Scientist: The target is glutaredoxin from a Marinimicrobia bacterium: MNQEQKDLVKNTINSNKIFVMLKGTPEQPRCGFSNRVVQVLNHFDVEYSSLNVFDNVELMNLIKEYSNWPTTPQLYVNGELIGGCDIVEELAQNGELKNILDKAK

The starting nanobody, numbered sequentially along its chain, is: EVQLQASGGGLVQAGGSLRLSCAASGSDVKIAIMAWYRQSPGKERELVAKSAGAITIYADSVKGRFTISNDAAKNTVDLQMNSLKPEDTAVYYCNAKYGYLYDDPDRLKSVWGQGTQVTVSS

In silico complex, binder last:
Amino acid sequence: MNQEQKDLVKNTINSNKIFVMLKGTPEQPRCGFSNRVVQVLNHFDVEYSSLNVFDNVELMNLIKEYSNWPTTPQLYVNGELIGGCDIVEELAQNGELKNILDKAK
Amino acid sequence: EVQLQASGGGLVQAGGSLRLSCAASGSDVKIAIMAWYRQSPGKERELVAKSAGAITIYADSVKGRFTISNDAAKNTVDLQMNSLKPEDTAVYYCNAKYGYLYDDPDRLKSVWGQGTQVTVSS
Repeated sequence: MNQEQKDLVKNTINSNKIFVMLKGTPEQPRCGFSNRVVQVLNHFDVEYSSLNVFDNVELMNLIKEYSNWPTTPQLYVNGELIGGCDIVEELAQNGELKNILDKAK
Repeated sequence: EVQLQASGGGLVQAGGSLRLSCAASGSDVKIAIMAWYRQSPGKERELVAKSAGAITIYADSVKGRFTISNDAAKNTVDLQMNSLKPEDTAVYYCNAKYGYLYDDPDRLKSVWGQGTQVTVSS
């Protein structure tokens, strides 16, 4: 990954303090895992930006390479990868996700 | 195919320390989650600690005593266990959840290491 590609990924992930890479859109998720992450974010009523991977497969692949995380969805807070669906749900269950999201308000 | 090799278990007195290590082998694999679980006789396997992305998650019973750390360059995860108690006696298992970037997987694959016995005597 060259520097231009790294800058593109960083700009995308940092487009909002909370960013999520999804299959589909927040309004119409296209897989069960993406839908579950969107529902968690809706519960906390946070503002976020998103990337629908079907709109830009090349950028999706760059983000996966950058994060070393091979699946979609991916949640980022303040430019740091929190995880995919399983980690996000686990953090919601144990009460830690609210603290993480509050750092982006 | 990913394989995990765990080491570092043994017998230790209460209050003592042990360090467990788990090494993952495999070509072109991206390991997203590395974790330690434990199982005592007659009980279900339970999470001890998990490292994923920027996140670490600990079972309440080990917080402040155990520390998980990983080295992504070496594909290893260690569990430093301090202030050990007899109730920490268990077989400890490492687990990796992984995928290959080229497959665009929907879900991470899971692999378990061989267990390593930790025995804490009073």

Colleague: All the structures and changes in binding here come from prediction, not measurement.

Scientist: What happens with A32Y in the nanobody's CDR1 and K50H in CDR2?

Colleague: The pair is expected to hurt badly, and no reliable complex emerges. Originally A32 rests on target W69, while K50 forms a salt bridge with target E90. Tyrosine may be too bulky, and histidine is shorter than lysine and mostly uncharged.

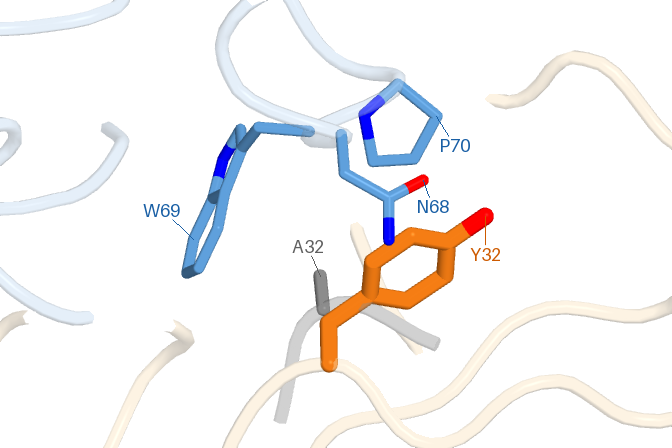
A32Y beside target N68, W69 and P70, with the old side chain gray, the new one orange and target residues blue. Throughout, dashed lines are the polar contacts of just the one model drawn; the text goes by what most predictions agree on, which may be fewer bonds.

Scientist: And G99L with P105M, both in CDR3?

Colleague: They are predicted to be very damaging. In the starting design G99 grazes target P70 and P105 lies against it, but the variant's placement is uncertain. Replacing both glycine and proline could reshape the loop.

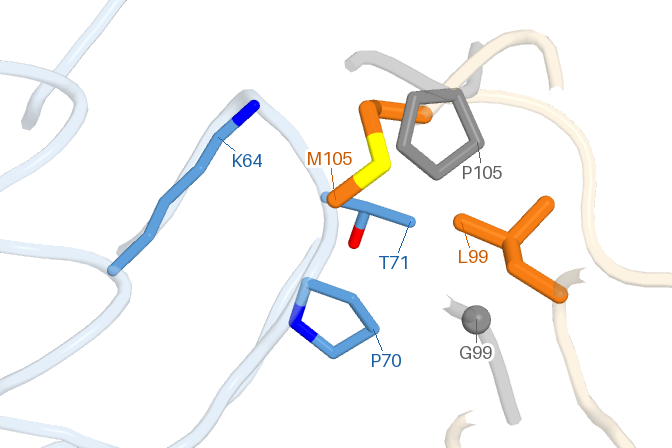
P105M and G99L near target K64, P70 and T71.

Scientist: What about I33H in CDR1 with L108I in CDR3?

Colleague: This variant is also expected to hurt greatly, with no dependable binding pose. I33 normally sits against target W69 and I87, and L108 against target P70 and T71. A polar histidine may suit that greasy patch poorly, though isoleucine's different branching could also matter.

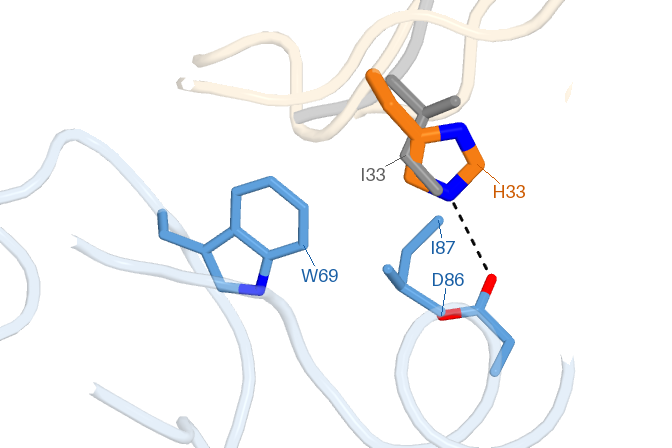
I33H with target W69, D86 and I87.

Scientist: How do G53L in CDR2 and L101P in CDR3 fare?

Colleague: They are predicted to be severely damaging. L53 lies more fully against target W69 and L81 than glycine does, but P101 gives up leucine's contacts with target K64, E65 and P70. The backbone hydrogen bond from binder A54 to target L81 also goes, as does binder P105's contact with P70. New contacts, including a salt bridge from binder K97 to target D86, apparently cannot compensate.

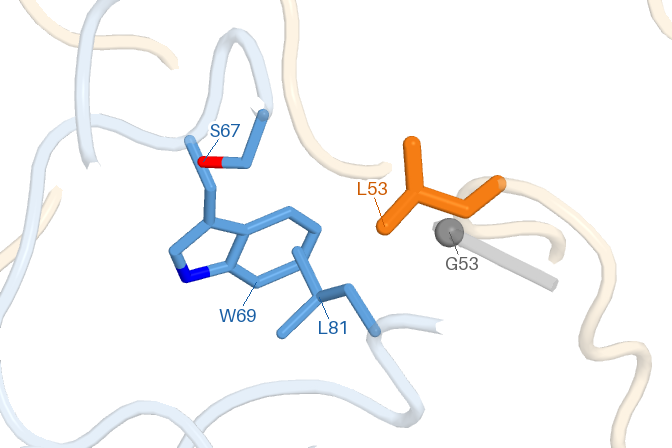
G53L near target S67, W69 and L81.

Scientist: Suppose we take I31G in CDR1 and Y100L in CDR3.

Colleague: That is expected to hurt. Position 31 loses a faint contact with target N68, while position 100 still brushes target P70. Binder K30 stops resting on N68, and binder L101 trades target E65 for N68 and W69. Perhaps the original residues support the loops' shapes.

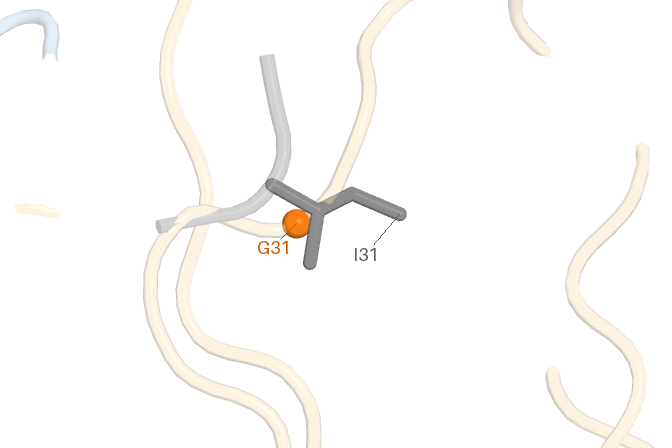
I31G, with no target residue near enough to draw.

Scientist: What does I33V do alongside G99L?

Colleague: The combination is predicted to be highly damaging and yields no trustworthy pose. Valine shortens the side chain covering target W69 and I87, while leucine adds bulk beside target P70. G99L has now appeared in two poor variants, though never alone.

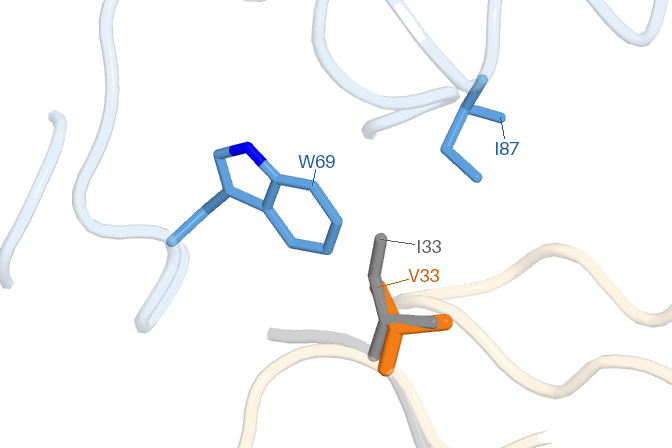
I33V beside target W69 and I87.

Scientist: And A52V with G53Y in CDR2?

Colleague: These are expected to hurt substantially, leaving the binding pose unresolved. In the starting design A52 nestles against target W69 and I87, and G53 skims target W69 and L81. Enlarging both may crowd a close fit.

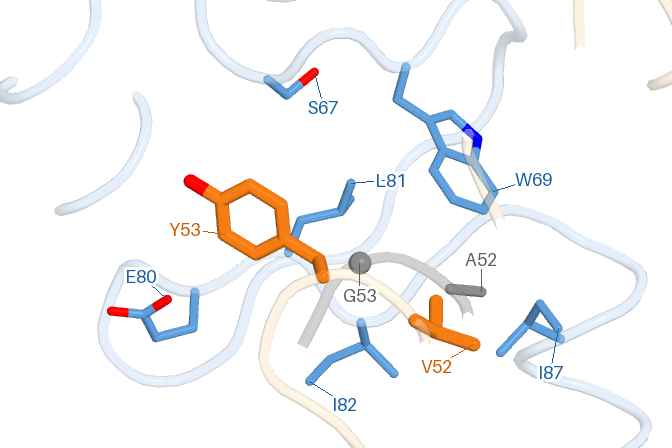
A52V and G53Y among target S67, W69, E80, L81, I82 and I87.

Scientist: What comes of Y100N with L101I in CDR3?

Colleague: This pair is expected to help, and the variant becomes the current lead. N100 brushes target P70 just as tyrosine does. I101 keeps leucine's contacts with target K64 and P70, though not E65. Its branching might steady the loop, but the contacts don't explain the gain.

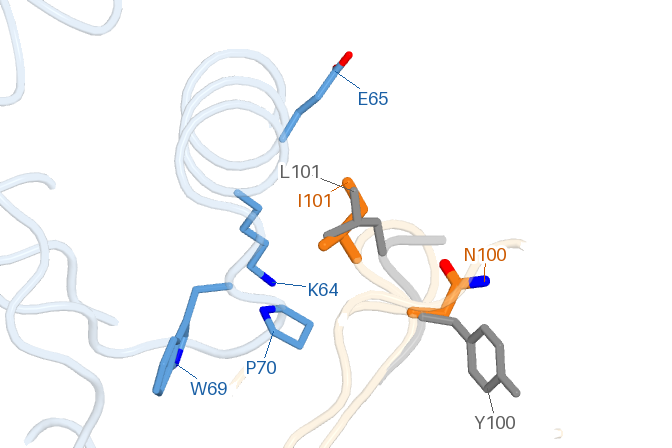
L101I and Y100N near target K64, E65, W69 and P70.

Scientist: Building on that, what about A54M in CDR2 and D106S in CDR3?

Colleague: They are predicted to be tolerated, with little change, so the current lead stays. M54 loses the backbone hydrogen bond to target L81 and only grazes target E80. S106 exchanges a salt bridge with target K23 for light contact with target F33 and T71. Neither bond seems indispensable.

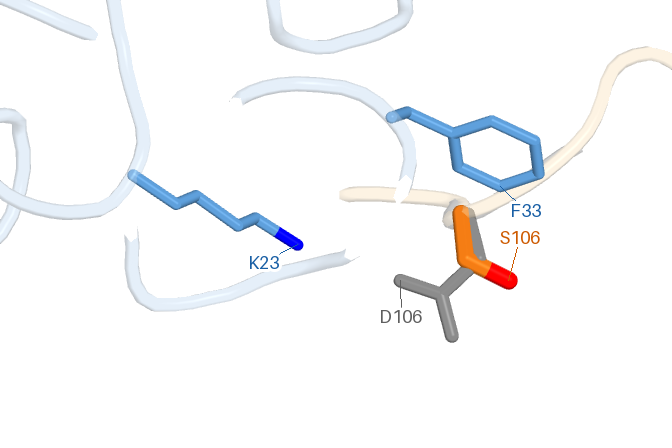
D106S beside target K23 and F33.

Scientist: And K50N with A54W in CDR2?

Colleague: Those are predicted to be very damaging, and no convincing complex forms. Asparagine cannot reproduce K50's salt bridge with target E90, and tryptophan adds a large ring where A54 meets target L81. Since bulky methionine is tolerated at 54 in the previous variant, the lost charge is a reasonable suspect.

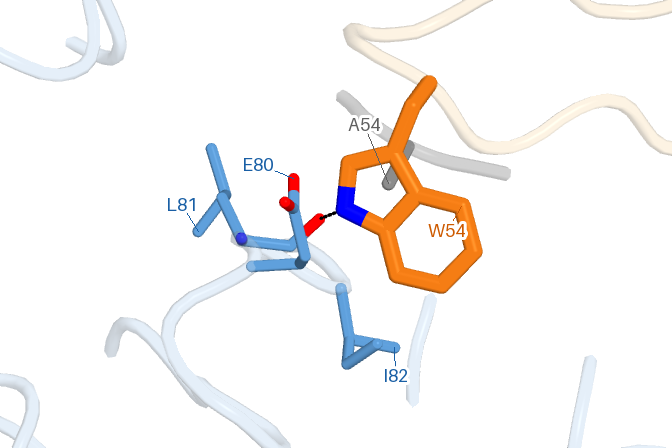
A54W near target E80, L81 and I82.

Scientist: How about G53P in CDR2 and P105V in CDR3?

Colleague: Together they are expected to hurt. P53 settles on target W69, and V105 preserves the contact with target P70. However, binder A52 loses target I87, binder I55 loses target I82, and A54's hydrogen bond disappears. Proline may distort CDR2, outweighing the contacts CDR3 gains with target N68 and F33.

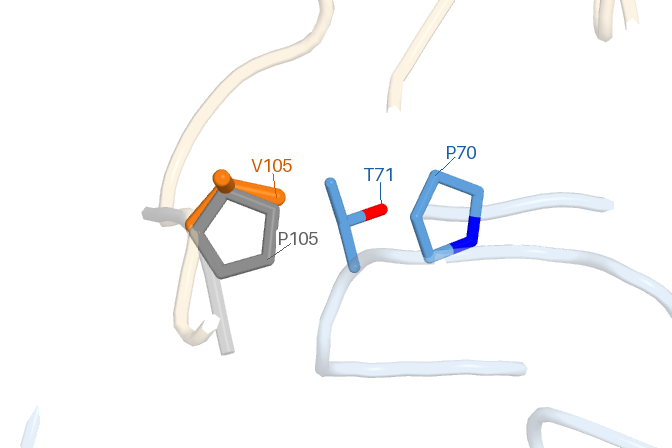
P105V next to target P70 and T71.

Scientist: What is the outlook for I55V and I57N in CDR2?

Colleague: The variant is predicted to be damaging, even though binder Y102 gains a hydrogen bond to target E65. V55 still covers target I82 and L91, but N57 lets go of target E90 and L91. Losing that hydrophobic side chain at 57 seems the likelier cause.

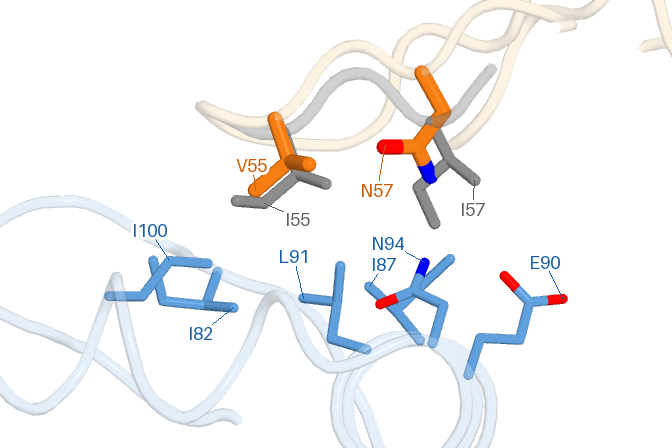
I55V and I57N with target I82, I87, E90, L91, N94 and I100.

Scientist: And I57L with Y98I in CDR3?

Colleague: That is expected to hurt too. Where I57 sits firmly on target E90 and L91, leucine only skims them and nearby N94 and E96. I98 loses tyrosine's slight contact with target P70. Shape may matter at 57 as well as hydrophobicity.

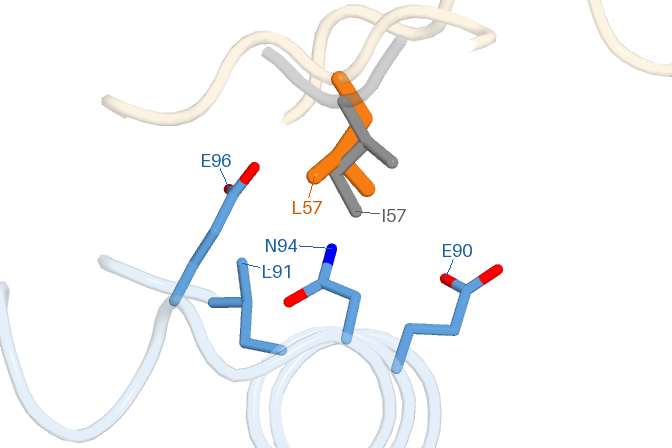
I57L near target E90, L91, N94 and E96.

Scientist: What follows from I33P in CDR1 and A52G in CDR2?

Colleague: They are predicted to be strongly damaging. P33 keeps target W69 but loses I87, and G52 only grazes the same two residues that alanine holds, along with target I82. Binder P105 also leaves target P70. Both mutations shrink side chains, probably leaving the hydrophobic patch poorly covered.

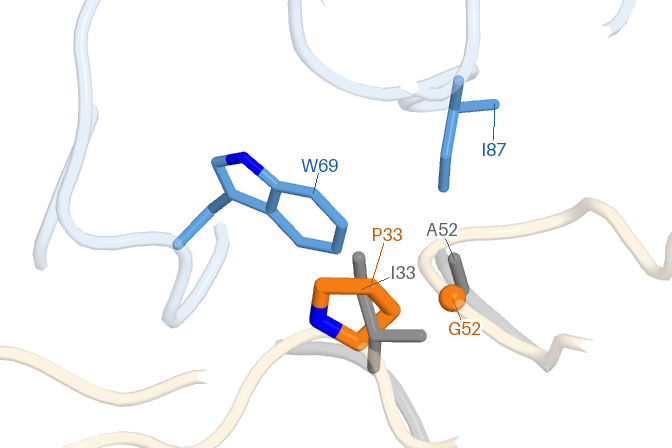
A52G and I33P beside target W69 and I87.

Scientist: How does CDR3 take G99N with L108R?

Colleague: This is expected to hurt a great deal, with no secure placement on the target. Asparagine replaces the flexible glycine beside target P70, and arginine puts a charge where leucine covers target P70 and T71. Either could disrupt the fit.

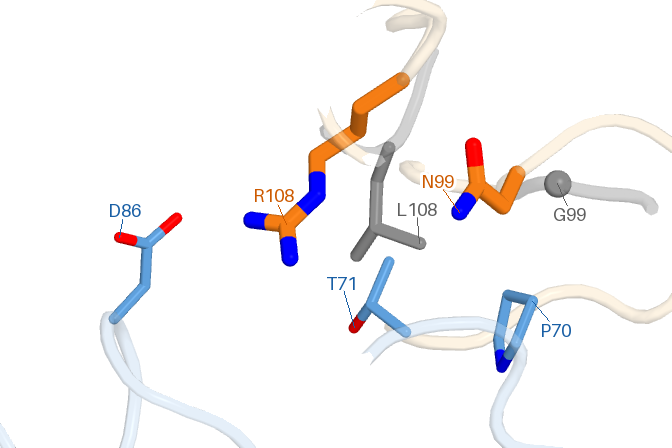
L108R and G99N, overlaid on the current lead's pose, near target P70, T71 and D86.

Scientist: What about A54N in CDR2 with I101R in CDR3?

Colleague: The pair is predicted to be damaging. Like methionine, N54 loses the hydrogen bond to target L81 and grazes target E80. R101 keeps target K64 and P70 and reaches E65, but forms no salt bridge. Its positive charge may be unwelcome beside K64.

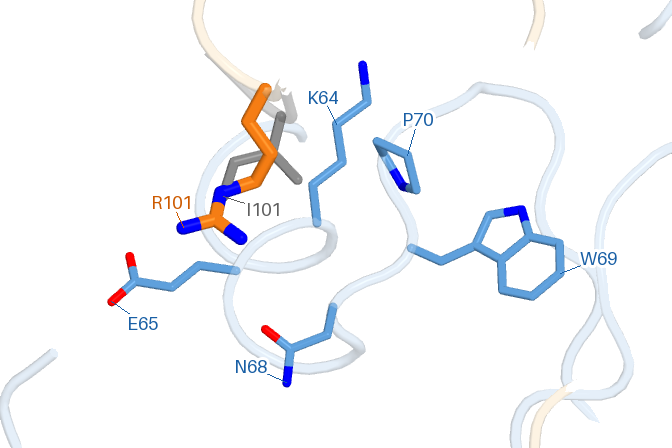
I101R with target K64, E65, N68, W69 and P70.

Scientist: And I33D in CDR1 with I57L in CDR2?

Colleague: These mutations are expected to hurt severely. D33 abandons target W69 and I87, and L57 keeps target E90 but not L91. Binder Y102's new hydrogen bond to target E65 doesn't rescue the variant. A charged group plausibly fits the hydrophobic patch badly.

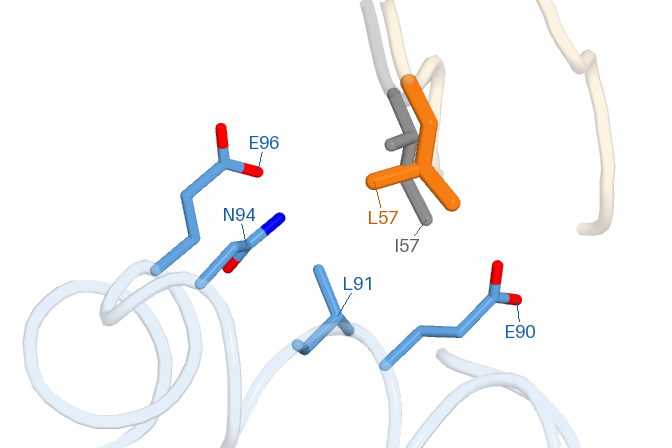
I57L beside target E90, L91, N94 and E96.

Scientist: What do A32P in CDR1 and P105D in CDR3 do?

Colleague: They are predicted to be advantageous, making this variant the current lead. P32 retains target W69 and adds P70, while D105 leaves P70 and just brushes target T71. Binder K30 also reaches P70, and binder Y102 meets target N61 and hydrogen-bonds to E65, although binder D104 loses its salt bridge with target K64. Proline may brace CDR1, but neither mutation can be credited alone.

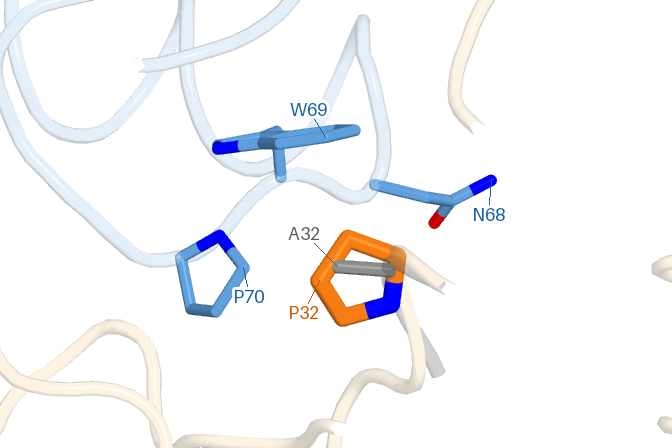
A32P near target N68, W69 and P70.

Scientist: From there, what about K30N in CDR1 and I55V in CDR2?

Colleague: Both together are expected to help, and are carried into the current lead. N30 keeps lysine's hydrogen bond to target N68 and its contact with P70, though it no longer lies against N68. V55 still covers target I82 and L91, and K63 in the binder's framework gains a salt bridge with target E96. The shorter side chains may allow a closer fit.

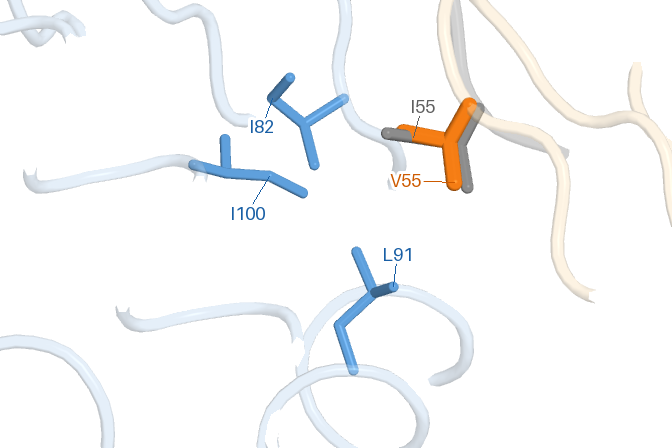
I55V with target I82, L91 and I100.

Scientist: Which design comes out best overall?

Colleague: The one carrying K30N, A32P, I55V, Y100N, L101I and P105D. It is predicted to bind far better than the start, with a confidently modelled interface. Its sequence is: EVQLQASGGGLVQAGGSLRLSCAASGSDVNIPIMAWYRQSPGKERELVAKSAGAVTIYADSVKGRFTISNDAAKNTVDLQMNSLKPEDTAVYYCNAKYGNIYDDDDRLKSVWGQGTQVTVSS

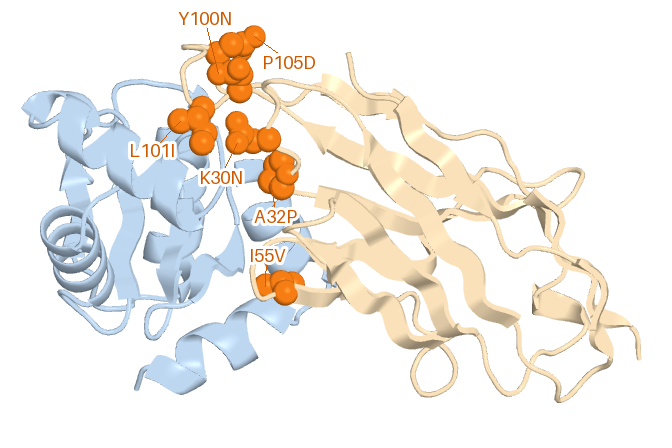
The whole final complex, with the target pale blue, the binder pale orange and side chains that differ from the start as orange spheres.

Scientist: So what does this target want from a binder?

Colleague: The predictions favor close hydrophobic coverage of target W69, P70 and I87, supplied by binder P32, I33 and A52, with I101 and L108 also on P70. Beside that, binder V55 and I57 offer branched hydrophobic side chains to target L91, and V55 also covers I82.

Around this core they favor polar partners. Binder N30 and Y102 hydrogen-bond to target N68 and E65, and binder K50 and K63 pair with target E90 and E96. Acidic D104 and D106 in the binder meet target K23, although D106 appears replaceable.

They argue against shrinking I33 or making it polar, resizing A52, replacing G53 or G99, removing K50's charge, altering I57 or L108, and putting proline or arginine at 101. Because the mutations come in pairs, each of these single-position preferences remains an inference.